Client: The target is the ubiquinone/menaquinone biosynthesis C-methyltransferase UbiE, possibly one domain of it, and the binder is a nanobody, numbered sequentially along its chain. All structures, gains, losses and neutral results here are computed estimates, not measurements.

Target sequence: MASSSELGPASRLYQPYLKAGHRILEIGSSSGTNLSLLTRGIGIDAYGIDPSETAVIKGHIEFPELHLSVGTADQLDFPDGYFDFILFGFCLYLVDRTLLTKTIAEADRCLKDGGHIAITDFRPDVPTTRPYKHFEGLISYKYPYEQIFLAFPHFQLVESRTFSHSEDAYHADPQERVSASVIRKSLQEGYQQL

Starting binder sequence: QVKLEESGGGLVQAGGSLRLSCAASGSTISNFKNGWFRQAPGKEREFVADIDPDGIFTYYADSVKGRFTIYRDNYKNTVYLQMNSLKPEDTAVYYCNAFDRVTYEFYWGQGTQVTVSS

In silico complex, binder last:
């Protein structure tokens, strides 16, 4: 297992939820660096999806242990209930607003009842939008995305942490504030059976 | 302790087909992630395809999608790559790969040459 000094604060929060023989998906995996560190030595099956073909190609060479694929969050090419843990890694803020609900539905579909969703994303004081500096034409939408899942009774918040994105974010810039949230999916706990 | 041996390579004319086999010995592959990579002379190794232990998830490089099929037979302890509609650009040494998530060990075959003539 990777040591706590090798993991970022969000991954340190998530690692206790990961179990040998389970399956994890990271949505927004890029080349798989975070996914590899998070899952190292646990015996979990690790899957990553990212829209960048360049990143996925690099990741297949650098991290051959990962199941990396090119794709988008709104079309997860996996069976129902395939994953025990789904991580959104800095990706929801870049999803087209018209595809956001489909993105939530796909994650819910692919996640086992009793499984967990984790969200690492920017968390400003108010919903914020601006042009994304790393790709022309892309717009970011910063928002506490865990709240969208929590609108459904079958998703319950387990824990949440707020921290700075980098040492430079120790400046009081709300646009660099990050949260890591863990959400449990439980139909049984969410709905009263009569 | 795990050994992978590729076979099924050879010379084929463009448009033809080959099936590569990756036979494992020394352990069962039923819990392994398996894949195929290739390397042409003077080029970096590139990803071709992978398959999860259950055979449910497969993924292909764009350059081979629709033409190549990866599949596994866990009872024969073997992973296959069916290559159809071969092109000269597919000429390379093909390597199979296995990853054991329990021991966190990687295994690679020695490679099998595929040559596609125009």
């Amino acid at each position: 297992m990777a040591s706590s000094s090798e993991l970022g604060p969000a991954s340190r929060l998530y690692q206790p939820y990961l179990k040998a023989g389970h399956r994890i998906l990271e949505i927004g995996s890029s080349s798989g660096t975070n996914l590899s560190l998070l899952t190292r030595g646990i015996g979990i099956d690790a899957y990553g999806i990212d829209p960048s073909e360049t990143a996925v190609i690099k990741g297949h060479i650098e991290f051959p242990e990962l199941h990396l694929s090119v794709g988008t969050a709104d079309q997860l090419d996996f069976p129902d209930g395939y994953f025990d843990f789904i991580l959104f890694g800095f990706c929801l803020y870049l999803v087209d607003r018209t595809l956001l609900t489909k993105t939530i539905a796909e994650a819910d579909r692919c996640l086992k009842d009793g499984g967990h969703i984790a969200i690492t994303d920017f968390r400003p004081d108010v919903p914020t939008t601006r042009p994304y500096k790393h790709f022309e034409g892309l717009i970011s939408y910063k928002y506490p995305y865990e709240q969208i899942f929590l609108a459904f009774p079958h998703f319950q918040l387990v824990e949440s942490r707020t921290f700075s994105h980098s040492e430079d974010a120790y400046h009081a810039d709300p646009q660099e504030r990050v949260s890591a949230s863990v959400i449990r999916k439980s139909l049984q706990e969410g709905y009263q059976q009569l | 302790q795990v050994k992978l041996e590729e076979s099924g390579g050879g010379l084929v004319q463009a448009g033809g087909s080959l099936r590569l086999s990756c036979a494992a010995s020394g352990s069962t592959i039923s819990n392994f992630k398996n894949g195929w990579f290739r390397q042409a002379p003077g080029k970096e190794r590139e990803f071709v395809a992978d398959i999860d232990p259950d055979g449910i998830f497969t993924y292909y490089a764009d350059s081979v999608k629709g033409r190549f099929t990866i599949y596994r037979d866990n009872y024969k302890n073997t992973v296959y790559l069916q290559m159809n509609s071969l092109k000269p650009e597919d000429t390379a040494v093909y390597y199979c790969n296995a990853f054991d998530r329990v021991t966190y060990e990687f295994y690679w075959g020695q490679g099998t040459q595929v040559t596609v003539s125009s």

Client: The first candidate makes one swap in CDR3, Thr103 to Ala. How does it compare with the parent, here the starting design?

Consultant: Predicted binding is much stronger, so this candidate becomes the parent. Neither Thr103 nor Ala103 has a steady contact with the target. The one recorded gain is nearby, where the binder's Arg101 now also rests against the target's Ile44. That seems too little to explain so large an effect, and the contacts offer no fuller reason.

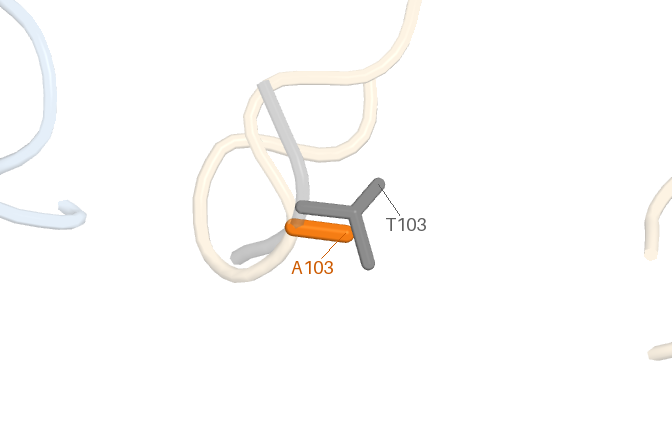
Close-up of Thr103 to Ala, with the old side chain in gray and the new one in orange; no target residue, which would be blue, is close enough to be drawn. Only one of the repeated predictions is pictured each time, with dashes for its possible hydrogen bonds; the text goes by what most predictions agree on, which may be fewer bonds.

Client: Next is Phe106 to Gln, also in CDR3. What does it do?

Consultant: It is inferior by the score, by a plain margin, and the parent stays. Phe106 lies against the target's Pro64 and Glu65. Gln106 keeps the Pro64 contact and forms a hydrogen bond with Glu65, while the binder's Tyr104 gains contact with Gly41 but loses its hydrogen bond to Arg40. My inference is that a polar side chain makes poorer use of the greasy surface of Pro64 than an aromatic ring does.

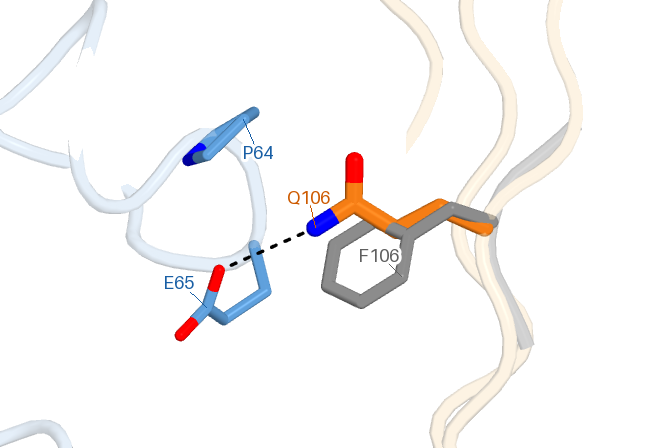
Close-up of Phe106 to Gln, with the target's Pro64 and Glu65.

Client: What about Pro53 to Trp in CDR2?

Consultant: The swap is predicted to impair binding badly, so it isn't kept. Pro53 makes only light contact with the target's Asp45 and His67. Trp53 reaches more, touching Asp45, Ala46 and Tyr47, yet its neighbours lose out: the binder's Ile56 leaves Tyr82 and Phe57 leaves Tyr47. Probably the large side chain crowds this part of CDR2, so its own new contacts don't pay for those it displaces.

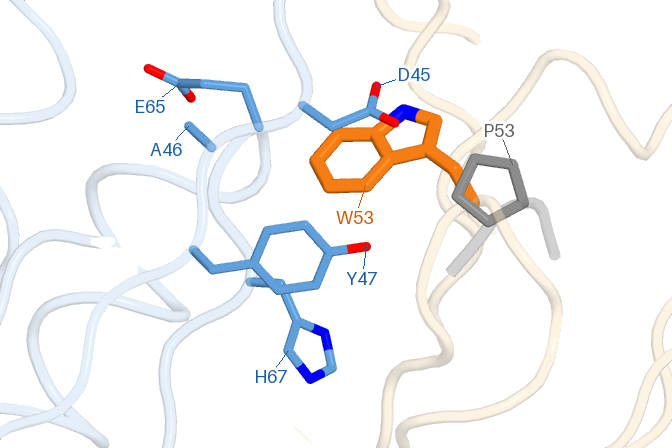
Close-up of Pro53 to Trp, with the target's Asp45, Ala46, Tyr47, Glu65 and His67.

Client: In CDR1, how does Lys33 to Asn fare?

Consultant: The modelled interaction gets far weaker, and the parent is unchanged. The side chain of Lys33 hydrogen-bonds to the backbone of the target's Pro64 and lies along Glu65, Leu66 and His67. For Asn33 the prediction gives no reliable placement, so its contacts can't be read. A likely reason is that Asn is shorter and lacks the positive charge that suits a surface containing Glu65.

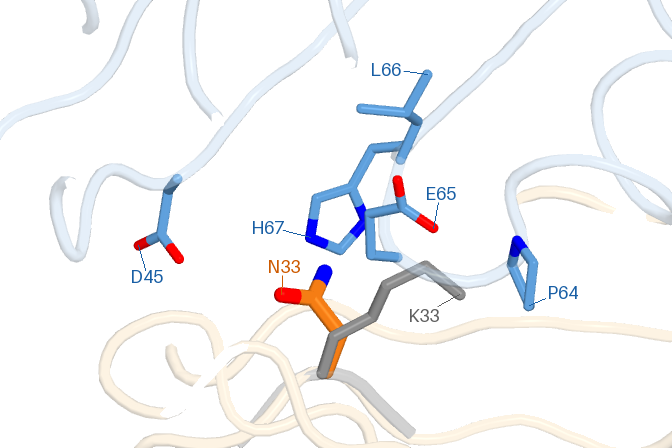
Close-up of Lys33 to Asn, the variant laid onto the earlier design's pose, with the target's Asp45, Pro64, Glu65, Leu66 and His67.

Client: Back in CDR2, what is the result of Asp52 to Ser?

Consultant: The predicted effect is positive and clear, and this candidate is the new parent. Asp52 hydrogen-bonds to the target's Tyr47 and Tyr82. Ser52 gives up both bonds and has only slight contact with Tyr47, His67 and Tyr82, but the binder's Asp54 picks up a hydrogen bond to Tyr82. Perhaps a small neutral side chain is easier to bury here than a charged one; the contact count alone wouldn't suggest a gain.

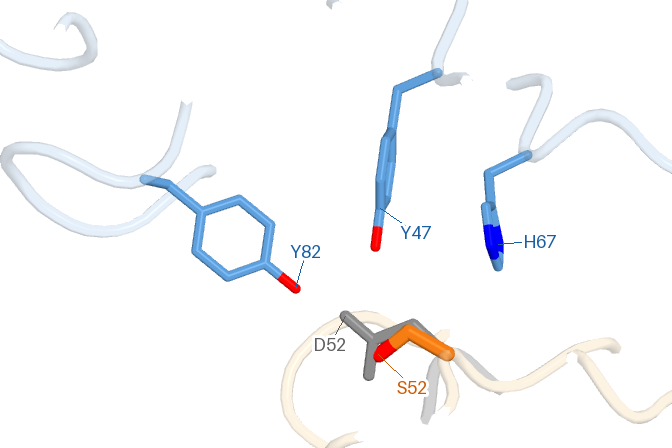
Close-up of Asp52 to Ser, with the target's Tyr47, His67 and Tyr82.

Client: The next candidate pairs two swaps, Tyr59 to His at the edge of CDR2 and Phe106 to Thr in CDR3. Do they work together?

Consultant: No, predicted binding is much weaker, and the parent stands. Tyr59 touches the target's His60 and Ser69, and its side chain hydrogen-bonds to the backbone of Val70. His59 keeps the two contacts but loses that bond. Thr106 loses the steady contact that Phe106 has with Pro64 and Glu65, plausibly because it is smaller and has no ring. The two swaps came together, so their shares of the loss can't be separated.

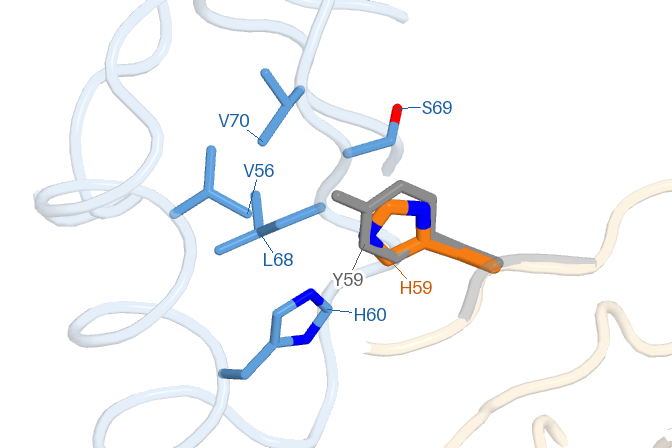
Close-up of Tyr59 to His, with the target's Val56, His60, Leu68, Ser69 and Val70.

Client: Asp54 to Val, in CDR2: better or worse?

Consultant: Much worse by the score, so it is dropped. Asp54 forms a salt bridge with the target's Arg23 and a hydrogen bond with Tyr82. Val54 has no steady contact with the target, and the binder's Ile56 also leaves Pro79. The natural inference is that an uncharged, nonpolar side chain can't answer the positive charge of Arg23.

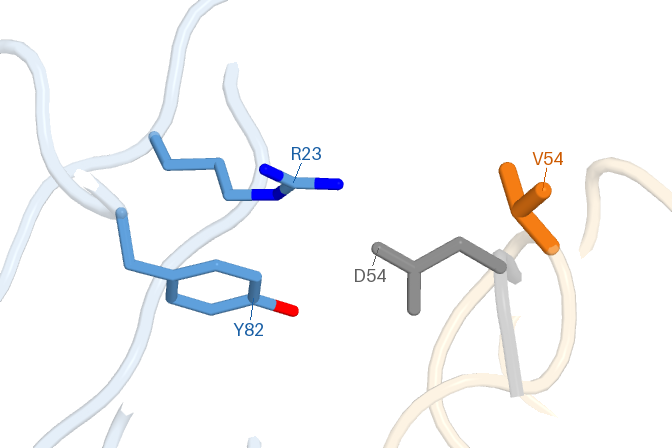
Close-up of Asp54 to Val, with the target's Arg23 and Tyr82.

Client: And Asp50 to Thr, where CDR2 begins?

Consultant: The predicted effect is strongly negative, and the parent remains. In the parent, Asp50 only grazes the target's His60, Leu66 and His67; Thr50 grazes His60 alone. Around it, the binder's Lys33 gains contact with Pro64, Phe57 with Ser69 and Tyr59 with Val56, but Tyr59 loses its hydrogen bond to the backbone of Val70. Losing the negative charge near two histidines may matter, though the contacts don't account for the size of the drop.

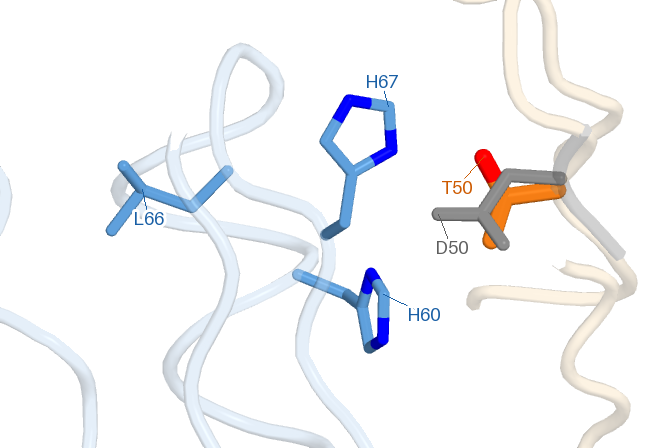
Close-up of Asp50 to Thr, with the target's His60, Leu66 and His67.

Client: Asp54 comes up again, this time as Asp54 to Ser. Does a small polar side chain serve there?

Consultant: Not according to the model: the interaction gets far weaker, and the swap is not carried forward. Ser54 stays near the target's Arg23 and Tyr82 but makes only glancing contact, without the salt bridge or the hydrogen bond. Since Ser is polar and Val is not, yet both fall far short, the negative charge itself appears to be what counts opposite Arg23.

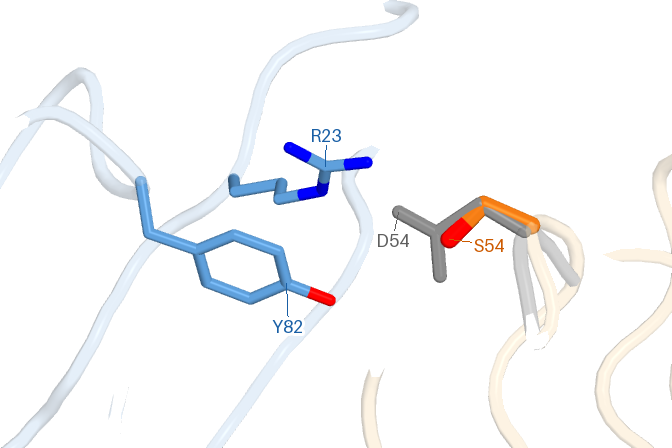
Close-up of Asp54 to Ser, with the target's Arg23 and Tyr82.

Client: How does Arg101 to Glu in CDR3 turn out?

Consultant: This candidate is greatly inferior by the score, and the parent holds. The side chain of Arg101 hydrogen-bonds to the backbone of the target's Gly43 and lies against Gly43, Ile44 and Asp45. Glu101 touches the same three residues, and its backbone bonds to that of Gly43. What changes is the charge: a negative side chain now sits near the negative Asp45, and repulsion is the likely cause.

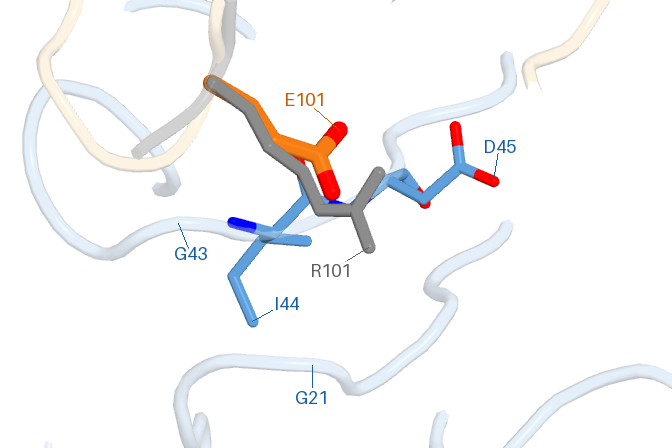
Close-up of Arg101 to Glu, with the target's Gly21, Gly43, Ile44 and Asp45.

Client: What does Asn97 to Gln do, at the start of CDR3?

Consultant: It is predicted to be neutral, so the parent is kept. Both Asn97 and Gln97 only brush the target's Pro64. The two side chains carry the same polar group and differ by a little length, which fits the lack of effect at the rim of the contact.

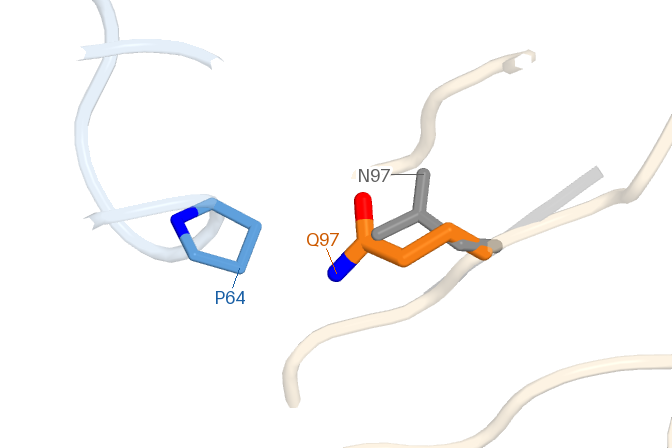
Close-up of Asn97 to Gln, with the target's Pro64.

Client: Another pair: Phe57 to Ile in CDR2 and Val102 to Phe in CDR3. What happens?

Consultant: The pair is predicted to improve binding by a plain margin, and it becomes the parent. Phe57 contacts the target's Tyr47, His67 and Phe78; Ile57 keeps Tyr47 and Phe78, and trades His67 for Tyr82. Val102 has no steady contact, whereas Phe102 reaches Ala20, Gly21 and Gly43. The added aromatic surface is a reasonable explanation, but no candidate tests either swap alone, so the credit stays shared.

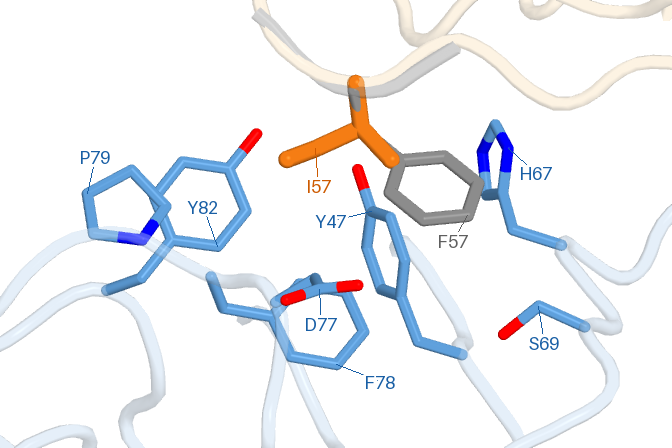
Close-up of Phe57 to Ile, with the target's Tyr47, His67, Ser69, Asp77, Phe78, Pro79 and Tyr82.

Client: On that parent, what does Tyr104 to His in CDR3 give?

Consultant: Predicted binding is about the same, so the parent is retained. Tyr104 hydrogen-bonds to the target's Arg40 and lies against Arg40 and Gly41. His104 keeps only the contact with Arg40, while the binder's Arg101 gains a hydrogen bond to the backbone of Gly43. That gain may offset the losses.

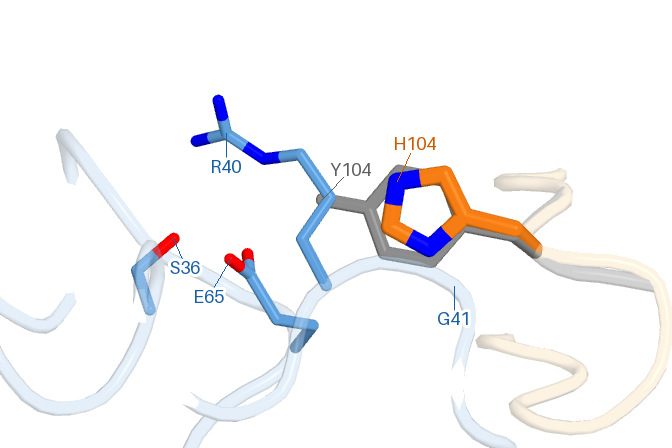
Close-up of Tyr104 to His, with the target's Ser36, Arg40, Gly41 and Glu65.

Client: And Lys33 to Trp in CDR1 together with Tyr59 to Asn by CDR2?

Consultant: The two swaps are predicted to impair binding severely, and the parent stays. Neither new side chain is placed reliably, so only what is given up can be described: Lys33's bond to the backbone of the target's Pro64 and its contacts with Glu65, Leu66 and His67, plus Tyr59's contacts with His60 and Ser69 and its bond to the backbone of Val70. Trp33 is large but uncharged, so size doesn't seem to replace the lysine's charge. How much Asn59 adds is unknown.

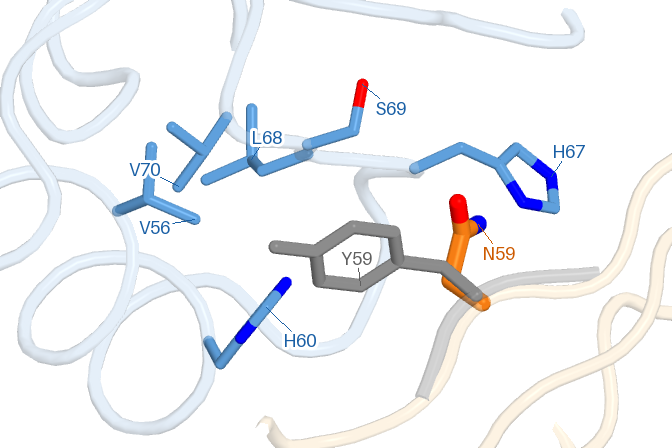
Close-up of Tyr59 to Asn, the variant laid onto the earlier design's pose, with the target's Val56, His60, His67, Leu68, Ser69 and Val70.

Client: Then Asp54 to Phe with Tyr59 to Gln, both in the CDR2 region?

Consultant: This candidate is plainly inferior by the score, and the parent is unchanged. Phe54 has no steady contact, so the salt bridge with the target's Arg23 and the bond to Tyr82 are gone. Gln59 merely skims Leu68 and Ser69. Elsewhere the binder's Ile56 gains Tyr82, Arg101 a hydrogen bond to the backbone of Gly43, and Tyr104 one to Glu65, which evidently isn't enough. Losing the charge opposite Arg23 probably contributes, but the pair can't be split.

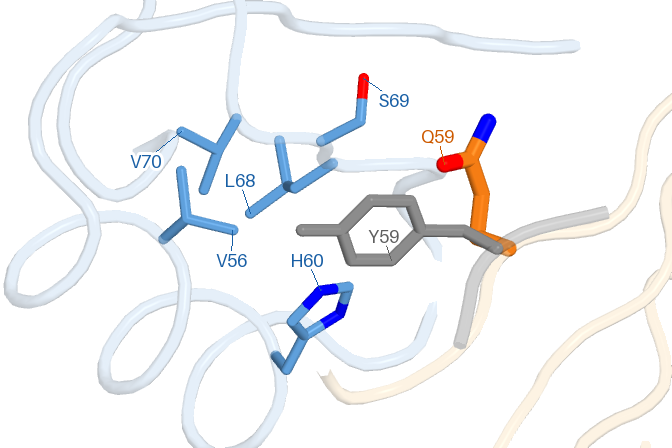
Close-up of Tyr59 to Gln, with the target's Val56, His60, Leu68, Ser69 and Val70.

Client: Which design is best overall, and what does this target want from a binder?

Consultant: The best is the parent carrying Thr103 to Ala, Asp52 to Ser, Phe57 to Ile and Val102 to Phe, with predicted binding much stronger than the starting design's.

Final binder sequence: QVKLEESGGGLVQAGGSLRLSCAASGSTISNFKNGWFRQAPGKEREFVADISPDGIITYYADSVKGRFTIYRDNYKNTVYLQMNSLKPEDTAVYYCNAFDRFAYEFYWGQGTQVTVSS

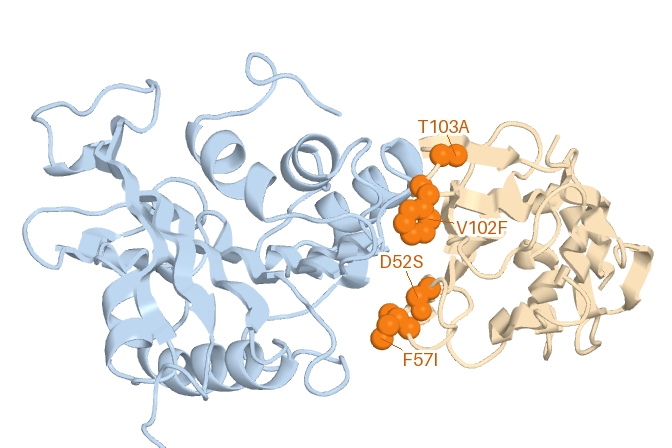
The whole final complex, with the target in pale blue, the binder in pale orange and the side chains that differ from the start as orange spheres.

Consultant: The predictions favor matching charge first. Position 54 wants a negative side chain for the target's Arg23, position 101 a positive one near Asp45, and position 33 a long, positive one beside Pro64 and Glu65. Keep Asp50 too, though the reason is less clear. Position 106 favors an aromatic ring against Pro64 and Glu65: Gln alone is worse, while Thr was tested only in a pair. Tyr59 looks worth keeping for its contacts with His60, Ser69 and the backbone of Val70, but every swap there came with another. Position 52 does better small and neutral, position 103 does better as Ala for reasons the contacts don't show, and Ile57 with Phe102 is favored as a pair. Positions 97 and 104 tolerate the one change each was given. Avoid a bulky Trp at 53, a negative charge at 101, and any loss of charge at 33 or 54.